Biochemist: The target is a GFA family protein from Halieaceae: MDGIGGFATGHCACGDISYRMLSPPMIVHCCHCSWCQRETGSAFAVNALIERDRLEIDSSPVETTRRPSASGQGQTVHSCPRCRTVLWSHYNYAGIGAKIAFVRAGTLDDPGLAPPDVHIFTSTKQSWLPLPGNSLAYPE
The starting nanobody is: EVKLVESGGGLVQPGGSLRLSCAASGSTFGIGIVGWYRQTPGKQRDLVADIDFDDETSYGDSVKGRFTISRDNTKNTVYLQMNSLKPEDTAVYYCYGVSFFDRKYWGQGTQVTVSS

In silico complex, binder last:
Amino acid sequence: MDGIGGFATGHCACGDISYRMLSPPMIVHCCHCSWCQRETGSAFAVNALIERDRLEIDSSPVETTRRPSASGQGQTVHSCPRCRTVLWSHYNYAGIGAKIAFVRAGTLDDPGLAPPDVHIFTSTKQSWLPLPGNSLAYPE
Amino acid sequence: EVKLVESGGGLVQPGGSLRLSCAASGSTFGIGIVGWYRQTPGKQRDLVADIDFDDETSYGDSVKGRFTISRDNTKNTVYLQMNSLKPEDTAVYYCYGVSFFDRKYWGQGTQVTVSS
Repeated sequence: MDGIGGFATGHCACGDISYRMLSPPMIVHCCHCSWCQRETGSAFAVNALIERDRLEIDSSPVETTRRPSASGQGQTVHSCPRCRTVLWSHYNYAGIGAKIAFVRAGTLDDPGLAPPDVHIFTSTKQSWLPLPGNSLAYPE
Repeated sequence: EVKLVESGGGLVQPGGSLRLSCAASGSTFGIGIVGWYRQTPGKQRDLVADIDFDDETSYGDSVKGRFTISRDNTKNTVYLQMNSLKPEDTAVYYCYGVSFFDRKYWGQGTQVTVSS
């Protein structure tokens, strides 16, 4: 029996890094941009956005990397150093960037808890991938 | 894509008040900061005020105590209440937003003129 004080748990592929979301996400994005496709090697990335102070990470070390962003302030990506699973990221713009974690929804123990609320950057969505007929979608 | 549309500008006498509105449309649930900059001809845009998703506010030094920023999430609208207006407040006021994806959006601007 579990689930006390939280919404969901997740872990990297090898299990070395685990986390707990203390509340439901603010929103779940399915991002179809070309950067997400390249990073994941897939058609999209699904991120659950949550306030960082509602995301508890175990004490195991995570590896961080920097990636570019539109403002030039960059993004910080957190991954397992052993299996390389990306667990969450945040943007580095001043004030609020680090306050919002983008949790990679596929790392949830039950990914079905975080279905996409919205599809973004559909201007670069793969044409062979249909969306449900009533999807909320934006080209950018 | 987010569109920001300002309203409420105009001509007012010194000591008067105006309320500016910034209505957001489109994928607005991804916006982390909304606020206002102002610009006089030949100068850079200066921060007037902003409000983040957590209701934390920031103000430029020259407007502290006179201007108040607020938000109505049910209308996706941010307001700037400008009191005790001075001729120095004359400028084009631009609504400004920053998404959680570090993307910036600007409105078209609304003129505020403070003169007798």

Structural biologist: Every structure and binding outcome here is computed, not measured.

Biochemist: Numbering the binder sequentially, step one is G32D+F101D. Gly32 grazes target Ile96, and Phe101 lies against target His29, Tyr91, Phe102 and Ile120. Predicted gain, loss or wash?

Structural biologist: Loss, with no reliable pose. Burying a charge among those largely hydrophobic residues is probably costly, though either swap could be responsible.

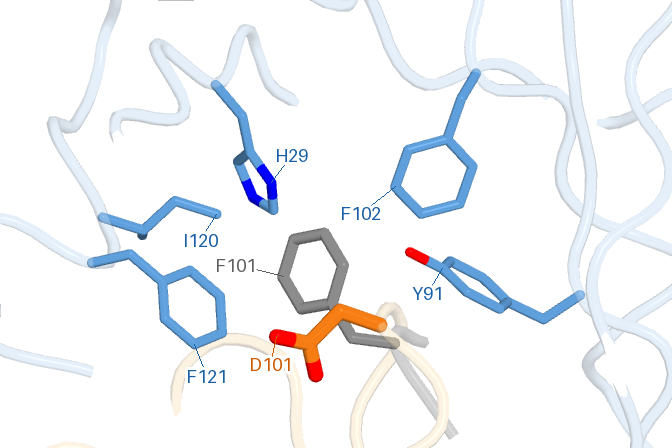
F101D near target His29, Tyr91 and Ile120, with the old side chain gray, the new orange and target residues blue. Here and below, any dashes link polar atoms that lie close in one sampled model; only those that persist from model to model count as bonds in the text.

Biochemist: In F100L+K104E, Phe100 contacts target Met26, Leu49, Ile100 and Phe102, while Lys104 has no steady partner. Does this weaken predicted binding?

Structural biologist: Yes, and the placement becomes uncertain. Leucine may underfill that hydrophobic patch, but the charge reversal could also matter.

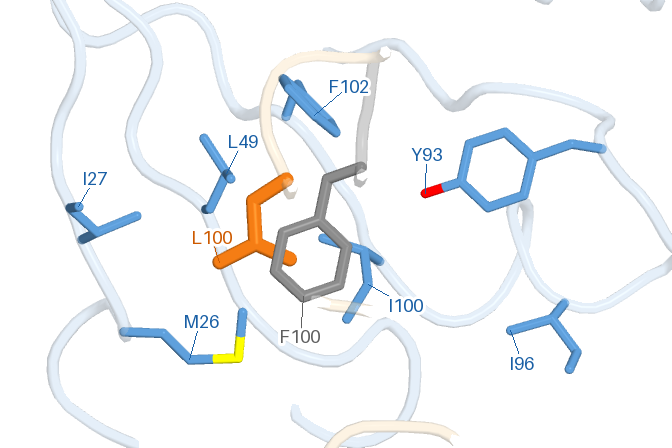
F100L near target Met26, Leu49 and Ile100.

Biochemist: Asp102 hydrogen-bonds to target Ser69 and Ser71 and touches Tyr91 and Tyr93; Arg103 forms a salt bridge with target Glu140. Can D102M+R103K out-bind the parent sequence?

Structural biologist: It is predicted to fall short, without a dependable pose. Methionine presumably cannot replace aspartate's hydrogen bonds.

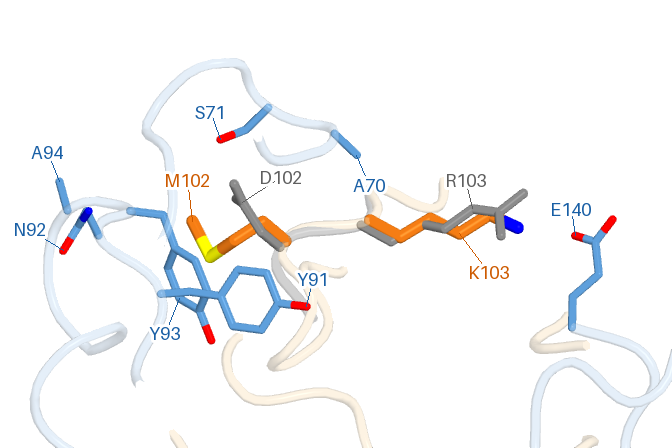
D102M+R103K overlaid on the earlier pose, near target Ser71 and Glu140.

Biochemist: Ile33 rests on target Ile96, which Gly32 brushes. Is modelled binding gained or reduced with G32N+I33M?

Structural biologist: Reduced, with no clear docking position. The contacts don't explain why.

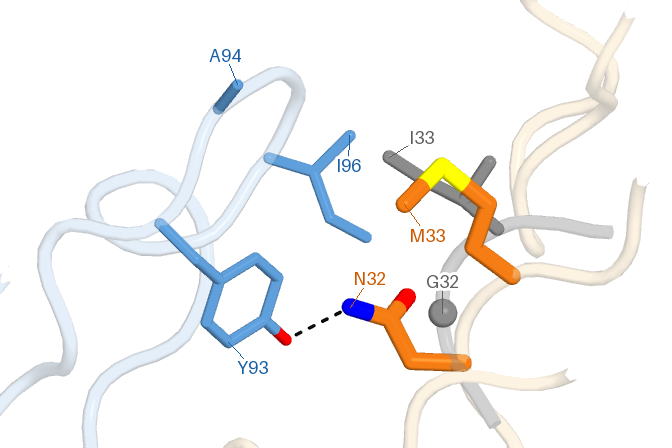
G32N+I33M near target Tyr93 and Ile96.

Biochemist: F101L+D102N alters the ring beside target His29 and the carboxylate bonded to target Ser69 and Ser71. Is it a predicted affinity gain?

Structural biologist: No, a reduction, and the pose is unresolved. Both swaps look conservative, but losing either the ring or the charge may be enough.

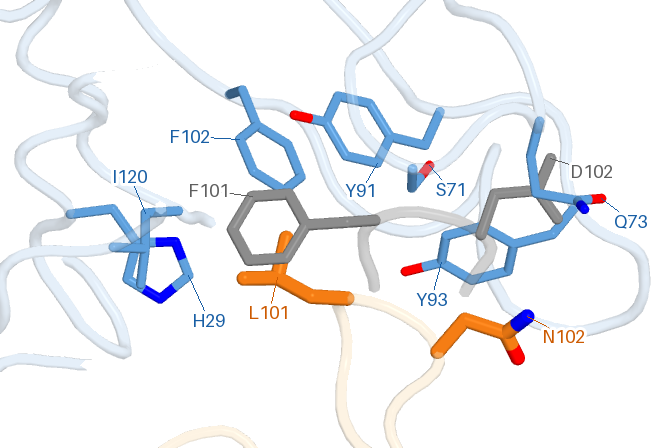
F101L+D102N near target His29, Ser71 and Tyr91.

Biochemist: Ser27 touches target Tyr138, and Ser99 has no consistent contact. Quick check on S27E+S99M: gain, loss or wash?

Structural biologist: A predicted loss, with no trustworthy pose. Glutamate might be repelled by nearby target Glu140, but its effect isn't isolated.

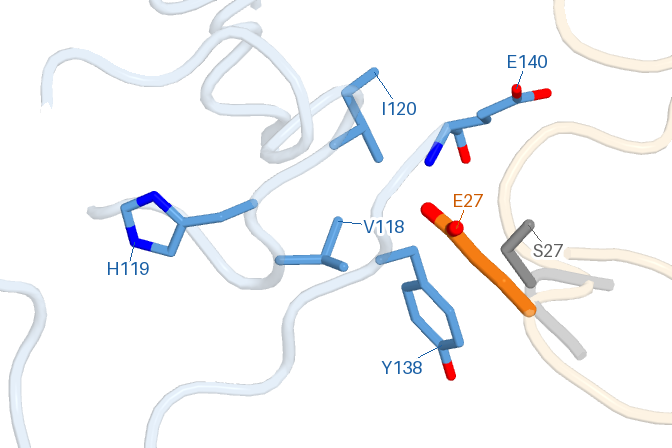
S27E overlaid on the earlier pose, near target Tyr138 and Glu140.

Biochemist: Asp52 pairs with target Lys99, and Asp102 with the target's serines. Is D52V+D102P expected to bind more weakly?

Structural biologist: Yes, and it finds no convincing placement. Both carboxylates go, and proline may also distort CDR3.

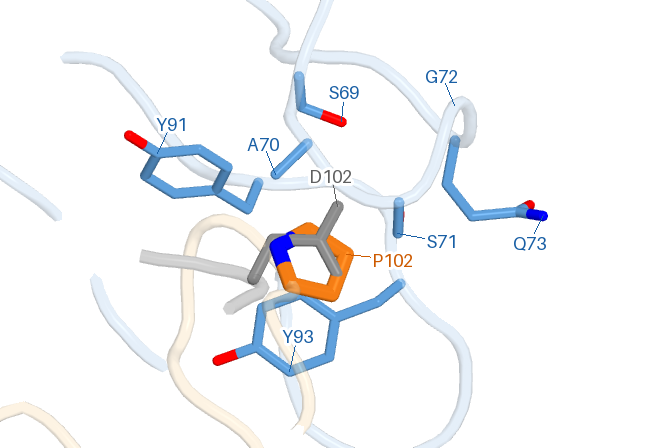
D102P overlaid on the earlier pose, near target Ser69 and Ser71.

Biochemist: Gly30 has no regular partner, and Val98 sits against target Tyr93. Can G30S+V98I beat the parent sequence?

Structural biologist: In the prediction it can, so it becomes the parent sequence. Ser30 just reaches target His29, and Ile98 stays on Tyr93, perhaps fitting more snugly. Binder Phe100 gains target Ile96 and binder Phe101 gains target Phe121, while both leave target Phe102. Neither swap can take sole credit.

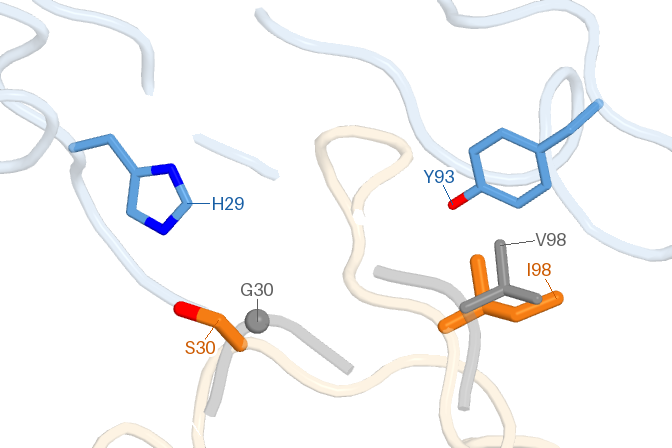
G30S+V98I near target His29 and Tyr93.

Biochemist: Ser99 now makes a backbone hydrogen bond with target Tyr93, and Asp102 still holds target Ser69 and Ser71. Is binding gained or reduced with S99G+D102Y?

Structural biologist: Sharply reduced in the model, with no settled pose. Glycine may loosen the loop, and tyrosine is probably a poor replacement for the compact carboxylate.

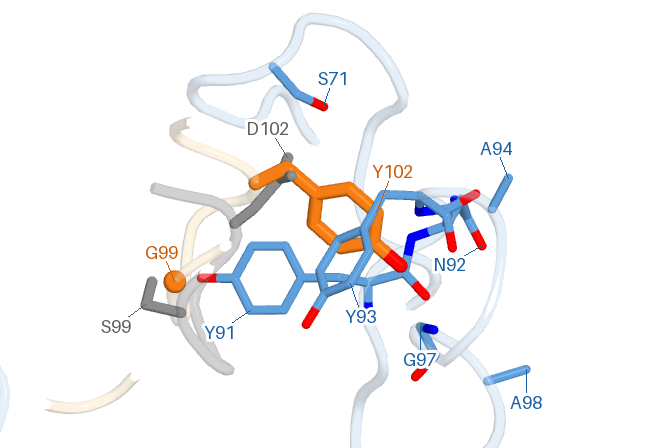
S99G+D102Y overlaid on the earlier pose, near target Ser71 and Tyr93.

Biochemist: Asp52 contacts target Ile96 and Lys99, and Ile98 contacts target Tyr93. Does D52Y+I98F improve computed affinity?

Structural biologist: No, it lowers it. The new rings keep Ile96 and Tyr93 respectively, but the salt bridge to Lys99 disappears. That loss, or extra bulk at 98, may be the cause.

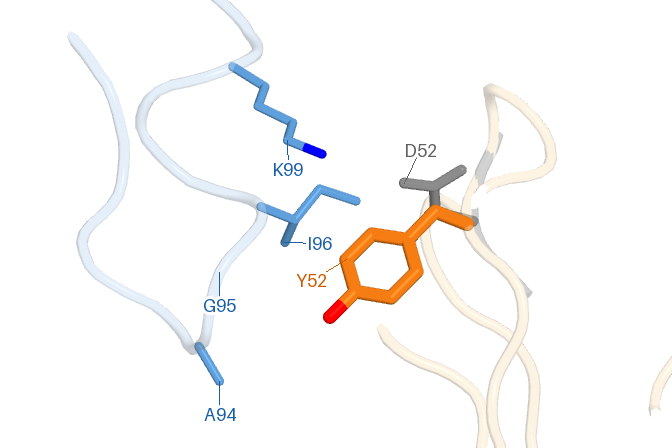
D52Y near target Ile96 and Lys99.

Biochemist: Phe101 now nestles among target His29, Tyr91, Ile120 and Phe121. F101Y: gain, loss or wash?

Structural biologist: A predicted wash, so Phe101 stays. Tyrosine hydrogen-bonds to His29 and trades target Phe121 for Phe102, while binder Phe29 loses target Leu136. The ring seems to matter more than the hydroxyl.

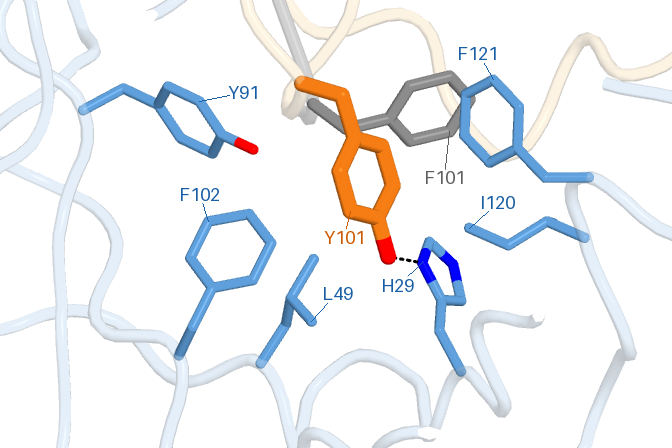
F101Y near target His29, Tyr91 and Phe121.

Biochemist: Ser27 leans on target Tyr138, and Ile98 on target Tyr93. Does S27K+I98F make a weaker binder?

Structural biologist: Much weaker, by prediction, and no pose is credible. Phe98 features in both this setback and the earlier one, suggesting crowding, though lysine may contribute.

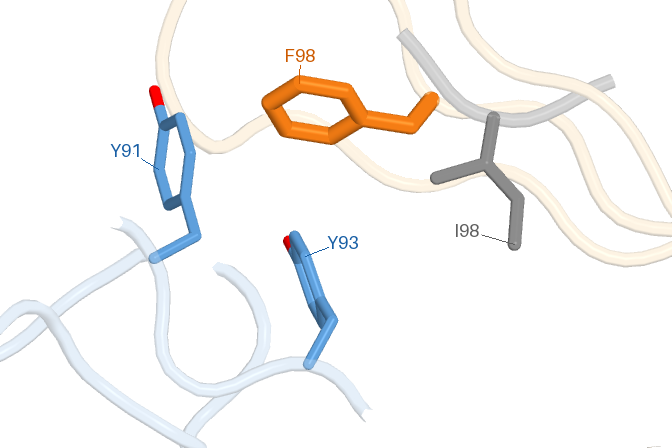
I98F near target Tyr91 and Tyr93.

Biochemist: Phe100 covers target Met26, Leu49, Ile96 and Ile100, and Arg103 pairs with target Glu140. Can F100Q+R103K outdo the parent sequence?

Structural biologist: It falls far short in the prediction, with its position undetermined. Polar glutamine probably suits that greasy surface poorly, and lysine may pair less well than arginine.

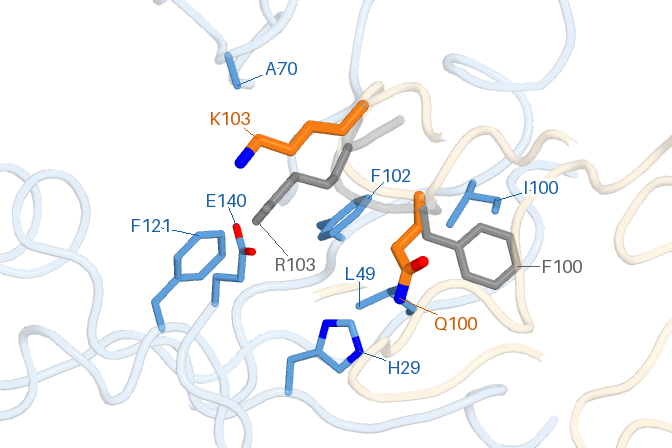
F100Q+R103K near target Leu49, Ile100 and Glu140.

Biochemist: S27N changes only the serine against target Tyr138. Is predicted binding gained or reduced?

Structural biologist: Gained, and it joins the parent sequence. Asn27 keeps Tyr138, binder Gly26 adds a backbone hydrogen bond to that tyrosine, and binder Ser30 now hydrogen-bonds to target His29. Binder Phe29 loses target Val118 and Leu136. The neutral amide may work by reseating CDR1.

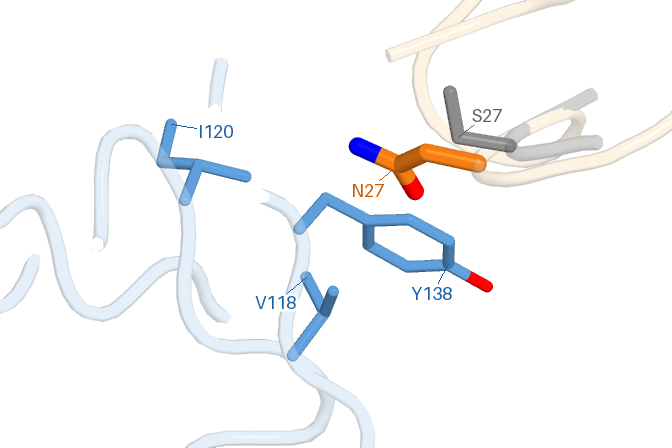
S27N near target Val118 and Tyr138.

Biochemist: Asp52 now touches only target Ile96, while Phe100 covers its hydrophobic patch and makes a backbone hydrogen bond to target Tyr93. Is D52E+F100Y an affinity gain?

Structural biologist: Yes, predicted affinity improves, and both swaps stay. Glu52 keeps Ile96 and restores the salt bridge to target Lys99, plausibly through its longer reach. Tyr100 retains phenylalanine's contacts. Their separate contributions are unknown.

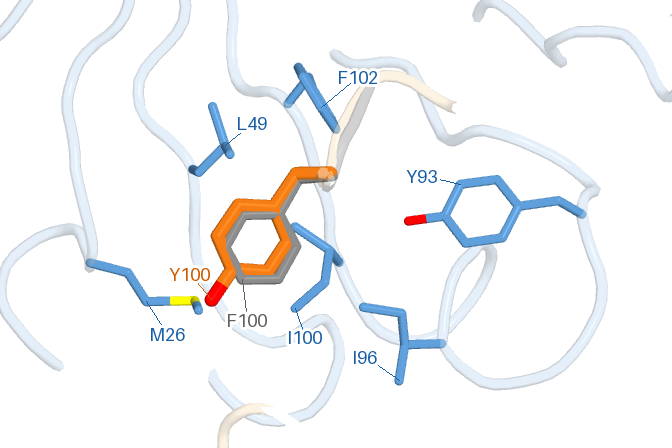
F100Y near target Met26, Leu49 and Tyr93.

Biochemist: Which design is best overall?

Structural biologist: The one carrying S27N+G30S+D52E+V98I+F100Y: EVKLVESGGGLVQPGGSLRLSCAASGNTFSIGIVGWYRQTPGKQRDLVADIEFDDETSYGDSVKGRFTISRDNTKNTVYLQMNSLKPEDTAVYYCYGISYFDRKYWGQGTQVTVSS
It is predicted to bind far better than the start, although the modelled interface is only moderately certain.

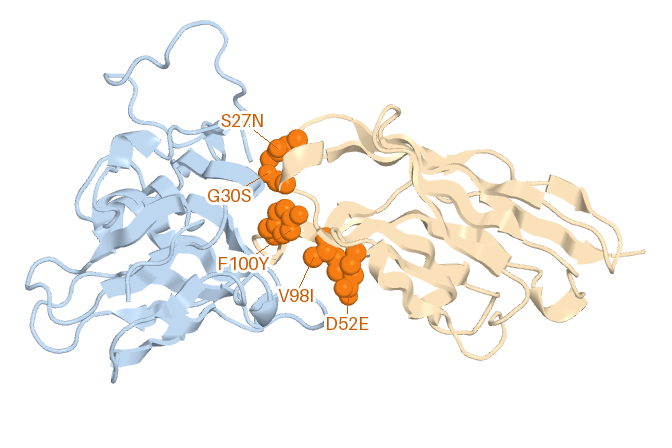
The final complex, with the target pale blue, the binder pale orange and changed side chains as orange spheres.

Biochemist: So what does this target want from a binder?

Structural biologist: The predictions favor an interface centered on CDR3. They prefer aromatic rings at binder positions 100 and 101, the first over target Met26, Leu49, Ile96 and Ile100, the second among target His29, Tyr91 and Ile120. Around them, binder Ile98 meets target Tyr93, Asp102 bonds to target Ser69 and Ser71, and Arg103 pairs with target Glu140.

In CDR2, they favor an acid at 52 that reaches target Lys99, with binder Phe53 and CDR1's Ile33 against target Ile96. CDR1 also does best with modest, neutral polar residues: Asn27 by target Tyr138 and Ser30 by target His29.

Avoid removing either CDR3 ring, replacing Asp102 or Arg103, putting a ring at 98, charging 27 or neutralizing 52. Those warnings all come from paired swaps, so the blame on any single position remains an inference.